Minibinder design against an Actinomycetota CopG family transcriptional regulator

Target sequence: MSTSIRISDATSRWLSERASREGTSAQVLLNRLIREGVAQLEHPGIVFRGPIGDRRAALAAGPDVWEIVARLQELDGPVERRIAVLSAQSDLHSRKIELAVAYAREHGSEIGARIGRNRESTETAQRGLGTRMQPAAETYGRHALEGRAEG

Starting binder sequence: SEERRRQLEEAAAFIAEFVLENVDSIFDNPEGPRQFVDFVRRNFPELFGPDFFRDLLRTLEEIAEARRRRARRRR

Backbone model:
């Protein structure tokens, strides 16, 4: 029935803590644990962290995957050159950046959505801090977040 | 209840552990996800509702599809 290999203590603690607060989320958490566990088996060097409602794929000893991809999107040229540039600008070896890129290739919707949410939150905060342009400019700004390949 | 919640947590841990130990048999067979959900249903009758089994199957099928896309790209 049970085997000698078990899911991590952190995972067990999460189920207990969140289930006790919300009751119905244990089943949702299970499905996410399965997804994260399989993803970690398929992408050695990628781990998951953060609260249950905000789980993020990350390099085990590095930044979140979405952060790496967002930085690569800001650079120009072929992906191999962009990886080399990012590696030179940071403490990340190019092989670790390649792990993040490989994960993102298989999980593009997840990573793209997180990049999009972060850009939208940043632009909303910037507009909230100062005098804003008229509503038309605000609406356009949201669409620019979705299409900012150059930015 | 607290006893039911504890039972759910123990079953969830077992199910997650089982999936991770049997990745190939579950995901390299087109019928594997459904067979696994049937296995869970048989071993945990009345503990989980139909929404749980639907959500579990959806998760397993999405993983299986992602693995098939990866295999096609490799070629």
């Amino acid at each position: 029935m049970s085997t000698s290999i078990r899911i991590s203590d952190a995972t067990s603690r999460w189920l207990s803590e969140r289930a006790s607060r919300e009751g119905t989320s244990a089943q949702v958490l299970l499905n996410r644990l399965i997804r994260e566990g399989v993803a970690q088996l398929e992408h050695p060097g990628i781990v998951f962290r953060g609260p249950i409602g905000d789980r993020r794929a990350a390099l085990a000893a590095g930044p979140d995957v979405w952060e790496i991809v967002a930085r690569l999107q800001e650079l120009d040229g072929p992906v191999e050159r962009r990886i080399a540039v990012l590696s030179a600008q940071s403490d990340l070896h190019s092989r670790k950046i390649e792990l993040a890129v490989a994960y993102a290739r298989e999980h593009g919707s997840e990573i793209g959505a997180r990049i999009g949410r972060n850009r939208e939150s940043t632009e909303t905060a910037q507009r909230g801090l100062g005098t804003r342009m008229q509503p038309a400019a605000e609406t356009y700004g949201r669409h620019a977040l979705e299409g900012r390949a150059e930015g | 209840s607290e006893e039911r919640r504890r039972q759910l947590e123990e079953a969830a841990a077992f199910i997650a552990e089982f999936v991770l130990e049997n990745v190939d048999s579950i995901f390299d067979n087109p019928e594997g996800p459904r067979q696994f959900v049937d296995f869970v249903r048989r071993n945990f009758p009345e503990l989980f509702g139909p929404d749980f089994f639907r959500d579990l199957l959806r998760t397993l099928e999405e993983i299986a599809e992602a693995r098939r896309r990866r295999a096609r790209r490799r070629r």

The site on this CopG family regulator centred on a helical stretch with a hydrophobic face (Leu30, Ile34, Val38, Leu41), bordered by polar residues including Ser16, Gln27, Asn31, Arg35, Glu42 and Glu106. The 75-residue binder covered it with helices 1 and 3, the latter also forming salt bridges. All structures and effects on binding here were predictions, presumably reasonable but never measured. Each trial mutated the baseline, the highest-ranking binder up to that point.

Trial 1, Glu10→Gln/Ala12→Leu in helix 1, ranked higher and became the baseline. Ala12 had rested on the target's Leu30, and leucine also reached Leu15 and Ala26. Position 10 had no steady contact before or after, though it lost a negative charge. Since the mutations came together, neither could be given the credit.

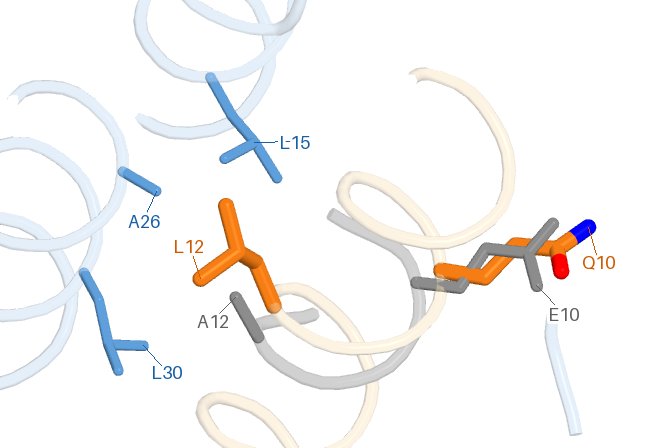
Glu10→Gln/Ala12→Leu by target Leu15, Ala26 and Leu30, with old side chains gray, new ones orange and target residues blue. Throughout, dashed lines are the polar contacts of just the one model drawn; the discussion ignores those that don't recur across predictions.

In trial 2, Ile15→Phe/Thr59→Gln ranked far lower, with no reliable binding pose. Ile15 in helix 1 had packed against the target's Leu30, while Thr59 in helix 3 had hydrogen-bonded to Asn31 and lain against Arg35. Both replacements were larger, and either may have crowded the interface.

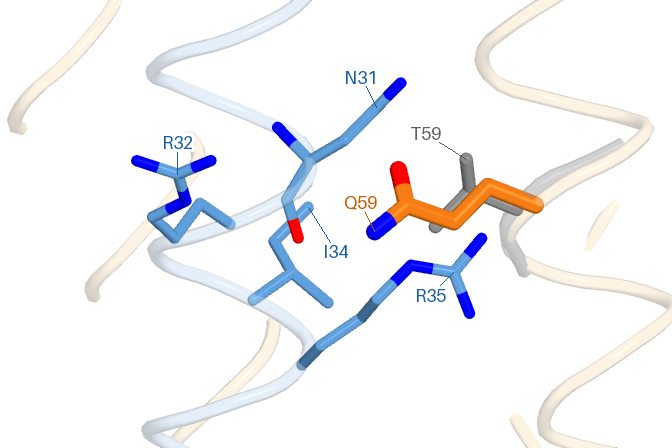
Thr59→Gln overlaid on the earlier pose, near target Asn31, Ile34 and Arg35.

Leu20→Tyr, in trial 3, also ranked far lower and could not be placed with confidence. This helix 1 leucine had sat against the target's Gly37, Val38 and Leu41. Glycine leaves a hollow for a neighboring side chain, but a rigid ring tipped with a hydroxyl probably did not fit it.

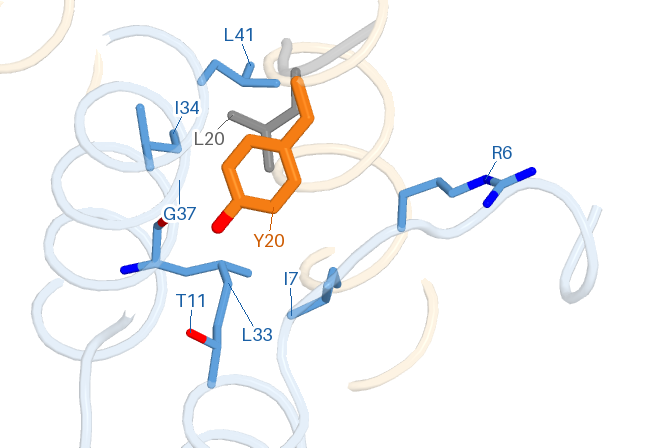
Leu20→Tyr overlaid on the earlier pose, near target Ile34, Gly37 and Leu41.

Trial 4 made Phe52→Asn in helix 3, and the rank fell steeply. Phe52 had packed against the target's Gln27 and Leu30, with a backbone hydrogen bond to Gln27. The variant had no dependable pose, plausibly because a small amide could not replace the ring's broad nonpolar surface.

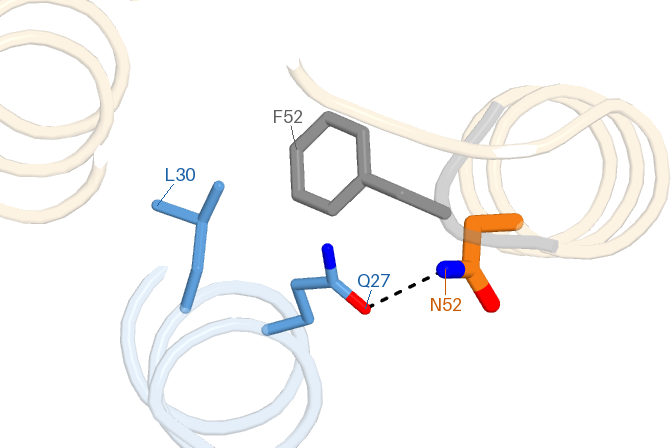
Phe52→Asn beside target Gln27 and Leu30.

With Thr59→Tyr in trial 5, the binder ranked far lower and its placement became uncertain. Threonine had fitted against the target's Asn31 and Arg35. Tyrosine also has a hydroxyl, but holds it much farther from the backbone. Together with trial 2, this suggested that the position had room only for a compact side chain.

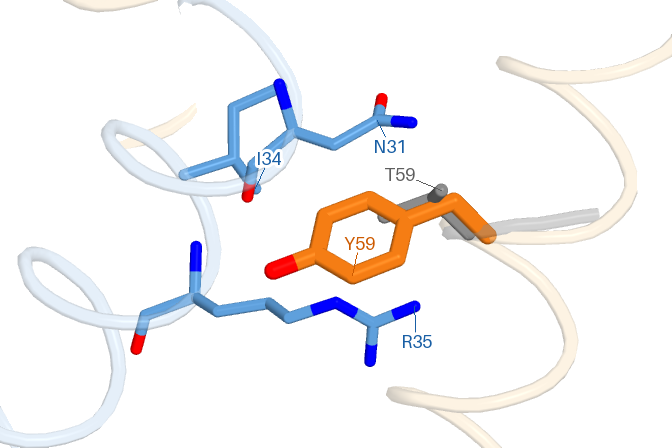
Thr59→Tyr overlaid on the earlier pose, near target Asn31, Ile34 and Arg35.

Trial 6, Leu56→Asn in helix 3, ranked far lower and gave no convincing complex. Leu56 had only grazed the target's Gln27, Asn31 and Ile34, so its contacts hardly explained the size of the drop. It may have supported the binder's own fold, and asparagine favors helices much less than leucine does.

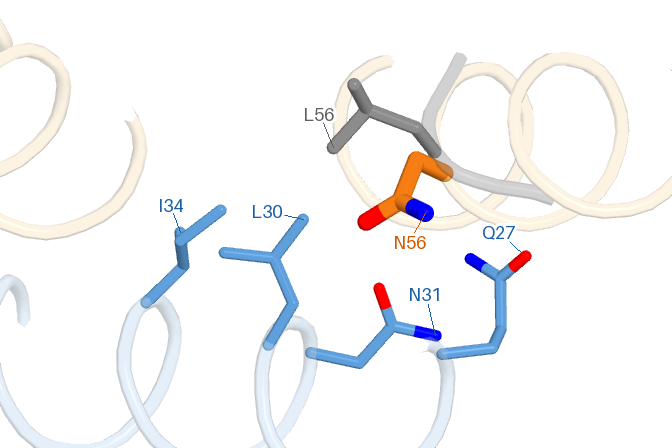
Leu56→Asn overlaid on the earlier pose, near target Gln27, Asn31 and Ile34.

Glu62→Lys/Arg74→Lys, both in helix 3, ranked far lower in trial 7, again without a trustworthy pose. Glu62 had formed a salt bridge with the target's Arg35, and Arg74 another with Glu106. Putting a positive charge opposite Arg35 seemed more disruptive than exchanging one basic residue for another, but the two were not tested separately.

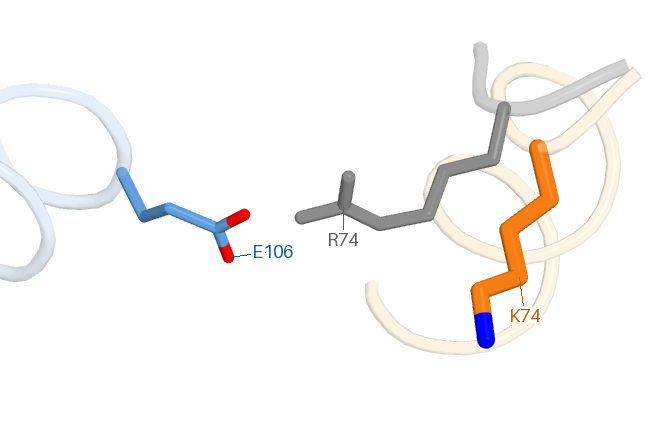
Arg74→Lys overlaid on the earlier pose, near target Glu106.

Trial 8, Arg5→Lys, left the rank about the same and was not kept. Arg5, early in helix 1, had no steady target contact, and lysine only brushed the target's Ser16. The binder's Phe44 picked up a contact with target Ile5, to no evident benefit. A charge-preserving swap at the rim apparently mattered little.

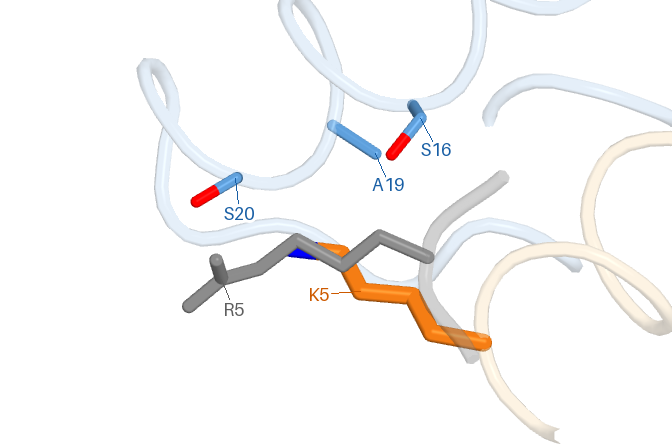
Arg5→Lys near target Ser16, Ala19 and Ser20.

In trial 9, Ala13→Met in helix 1 ranked lower. Alanine had scarcely met the target's Leu15, whereas methionine packed against Ile7, Ser12 and Leu15. The added contacts did not explain the loss, though fitting a long side chain there may have strained the surrounding packing.

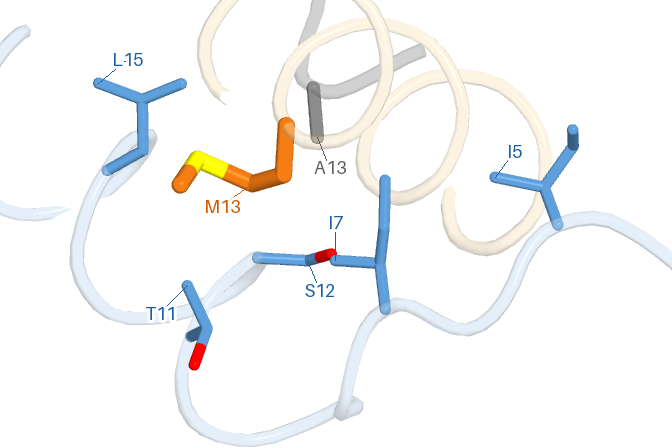
Ala13→Met among target Ile7, Ser12 and Leu15.

Ala16→Leu ranked higher in trial 10 and was carried forward. Alanine at this helix 1 position had only just reached the target's Leu30. Leucine packed against Leu15, Leu30, Leu33 and Ile34, apparently filling a hydrophobic pocket that had been left underoccupied. The gain came even though the binder's Thr59 lost its hydrogen bond to target Asn31.

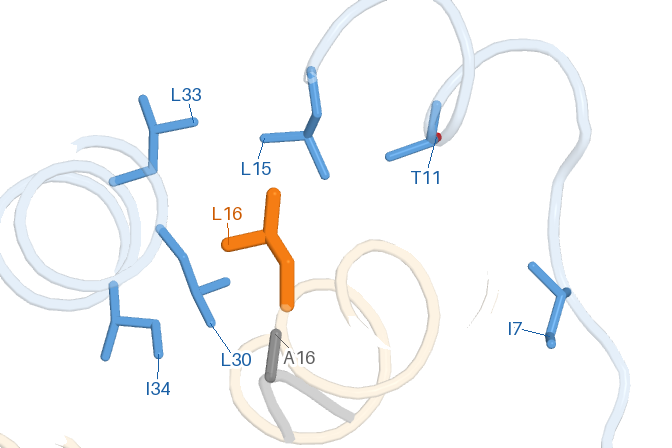
Ala16→Leu among target Leu15, Leu30, Leu33 and Ile34.

Trial 11 introduced Phe52→Tyr, which ranked lower. The ring stayed against the target's Gln27 but lost Leu30. The added hydroxyl may have shifted it away from that nonpolar neighbor. As with asparagine, a more polar residue served less well than phenylalanine, although the penalty was smaller with the ring retained.

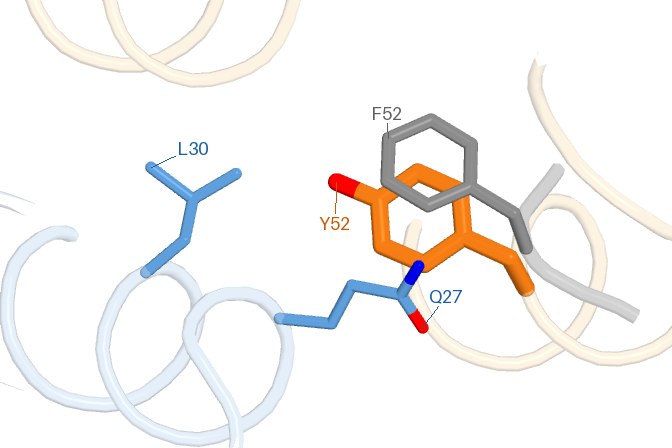
Phe52→Tyr beside target Gln27 and Leu30.

For Glu9→Lys/Leu16→Glu in trial 12, the rank was far lower and no credible pose emerged. Glu9 in helix 1 had hydrogen-bonded to the target's Ser16, and Leu16 had filled the pocket formed by Leu15, Leu30, Leu33 and Ile34. Burying a carboxylate among such residues is usually costly, but the charge reversal at position 9 could also have contributed.

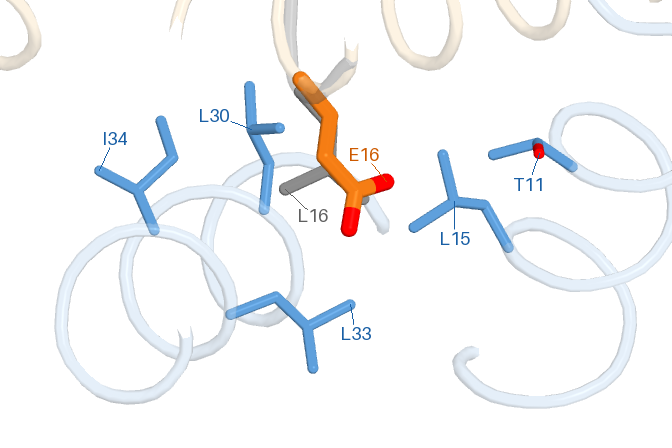
Leu16→Glu overlaid on the earlier pose, near target Leu15, Leu30, Leu33 and Ile34.

Trial 13, Leu20→Val, ranked lower. The shorter side chain lost the target's Gly37 and Val38 and kept only a slight touch on Leu41. The binder's Thr59 regained its bond to target Asn31 and packed against Ile34, without making up the difference. Position 20 seemed to select for size, with valine too short and tyrosine too bulky.

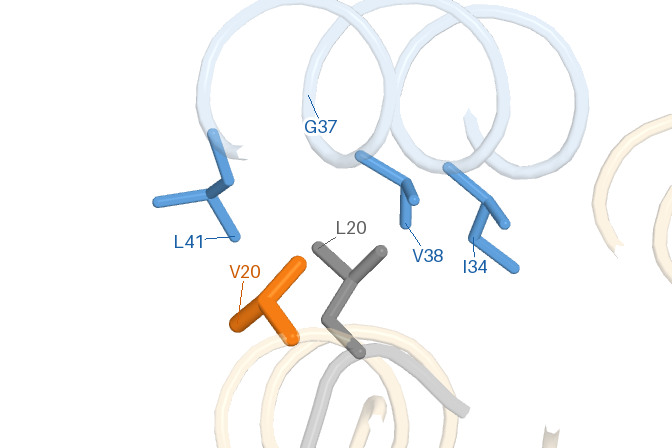
Leu20→Val near target Gly37, Val38 and Leu41.

Leu60→Trp/Arg73→Asp, both in helix 3, ranked far lower in trial 14. Tryptophan packed against the target's Ile34, which leucine had only skimmed. Arg73 had lightly touched target Arg105 and Glu106, and aspartate kept only Arg105. Elsewhere the binder gained some contacts, but Glu9, Phe14 and Leu20 lost packing against target Ser16, Ile7 and Val38 respectively, and its Asp24 came close to the like-charged target Glu42. The bulky ring may have displaced the binder, though neither mutation was isolated.

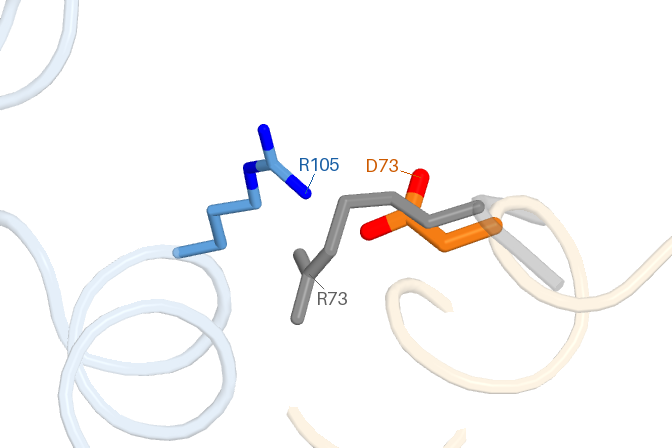
Arg73→Asp near target Arg105, with the old binder overlaid on the new pose.

In trial 15, Leu56→Gly/Arg73→Glu ranked lower. Of Leu56's faint contacts with the target's Asn31 and Ile34, glycine kept only the first, and Glu73 had no steady contact at all. Glycine may have loosened helix 3, or the new acid may have been unwelcome near target Glu106. The small contact changes could not settle which.

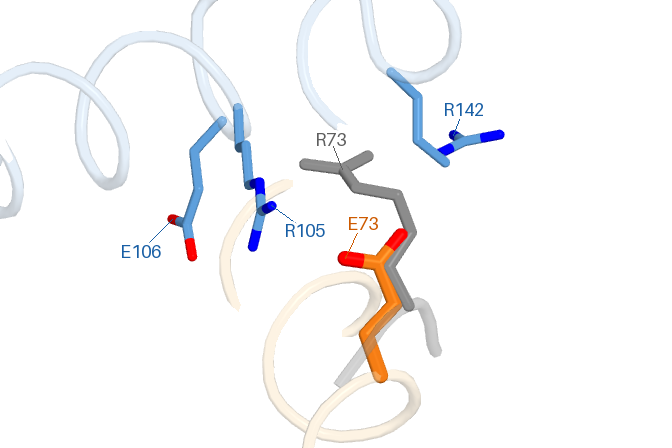
Arg73→Glu near target Arg105, Glu106 and Arg142.

Trial 16, the reversion Leu12→Ala, ranked higher and became the baseline. By then Leu12 only brushed the target's Leu15, Ala26 and Leu30, and alanine did the same. The binder's Phe48 gained packing against target Gln27, and Thr59 recovered its bond to Asn31 and packed against Ile34, while Phe14 lost target Ile7. With Leu16 serving the same patch, a small residue at position 12 may have let the binder settle better.

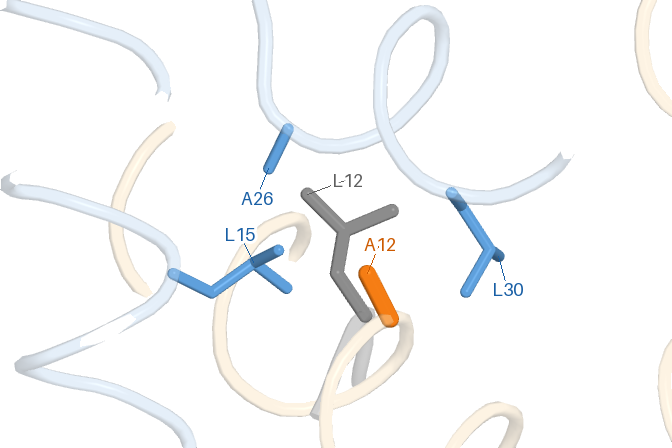
Leu12→Ala beside target Leu15, Ala26 and Leu30.

Glu9→Arg ranked far lower in trial 17. Arginine still lay against the target's Ser16 but no longer hydrogen-bonded to it. A carboxylate readily accepts a bond from a serine hydroxyl, whereas arginine's side chain is a donor. That loss, the reversed charge or both probably mattered, consistent with the lysine variant in trial 12.

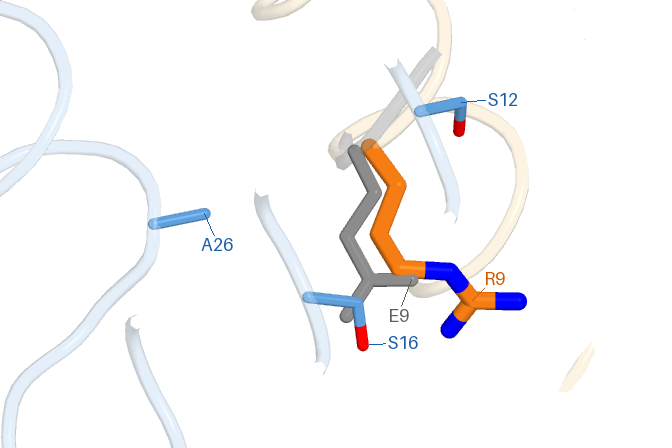
Glu9→Arg near target Ser12, Ser16 and Ala26.

Trial 18 made Glu17→Trp in helix 1 and ranked far lower. Glutamate had hydrogen-bonded to the target's Ser8 and Thr11, and tryptophan gave up both to pack against Ile5. The binder's Gln10, Ala13 and Asn43 lost packing against target Ile7, Thr11 and Ile5 respectively. New contacts elsewhere did not compensate, suggesting that the glutamate had helped hold the target's N-terminal segment in place.

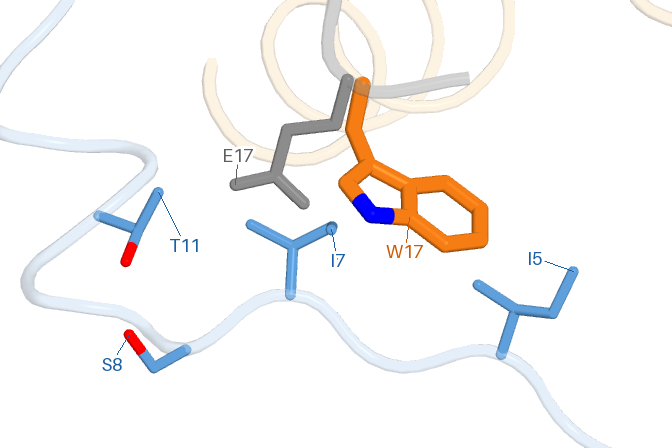
Glu17→Trp among target Ile5, Ile7, Ser8 and Thr11.

In trial 19, Gln10→Glu/Leu16→Val ranked far lower. Gln10 had packed against the target's Ile7, which glutamate only grazed, and valine kept Leu30 and Leu33 but fell short of Ile34. Although the binder's Phe14 regained target Ile7, its Ala13, Glu17 and Thr59 lost contacts with target Thr11, Ser8 and Ile34 respectively. An underfilled pocket and a charge beside Ile7 were both plausible causes.

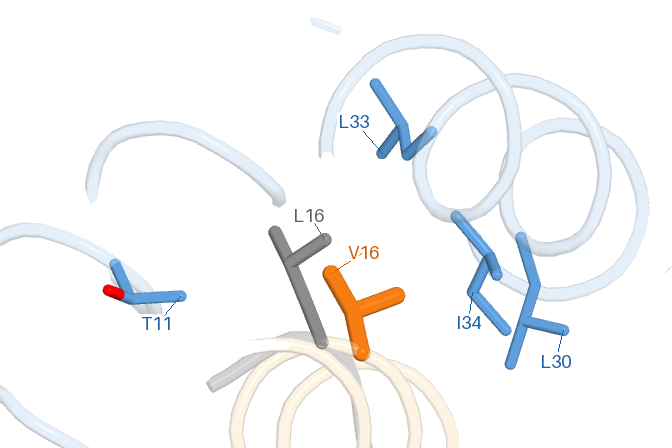
Leu16→Val near target Leu30, Leu33 and Ile34.

The best design overall came from trial 16. It differed from the start only by Glu10→Gln/Ala16→Leu, ranked far higher, and had a confidently predicted interface.

Final binder sequence: SEERRRQLEQAAAFILEFVLENVDSIFDNPEGPRQFVDFVRRNFPELFGPDFFRDLLRTLEEIAEARRRRARRRR

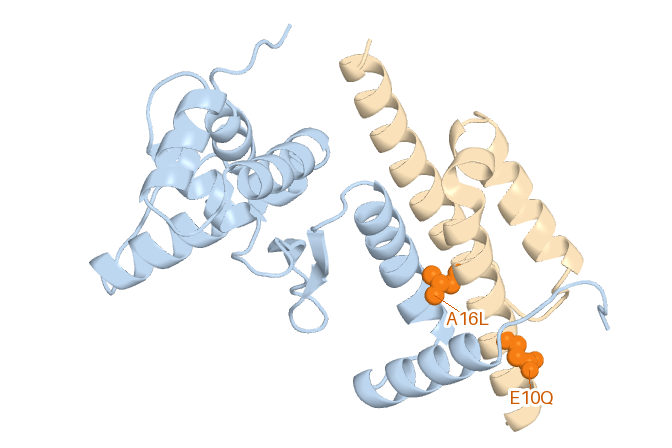
The final complex, with the target pale blue, the binder pale orange and the side chains that differ from the start as orange spheres.

The predictions favored closely fitted nonpolar side chains over the target's hydrophobic face: binder Leu16 against Leu30, Leu33 and Ile34, Leu20 against Gly37, Val38 and Leu41, and Phe52 against Gln27 and Leu30. The binder's Ile15, Val19, Val23 and Ile63 completed that surface. Alanine was preferred at position 13 and, once Leu16 was present, at 12, with leucine at 56 and a compact threonine at 59.

Around this core, the predictions favored binder Glu9 and Glu17 as hydrogen-bond acceptors for the target's Ser16, Ser8 and Thr11. Neutral Gln10 beside target Ile7 was part of the best design but was never tested alone, nor were the salt bridges from binder Arg67 and Arg70 to target Glu42 and Glu106. The changes to avoid, by these predictions, were extra bulk at binder positions 13, 17, 20 and 59, shorter or more polar residues at 16, 20, 52 and 56, a positive charge at 9, and possibly charge reversals at 62 and 73.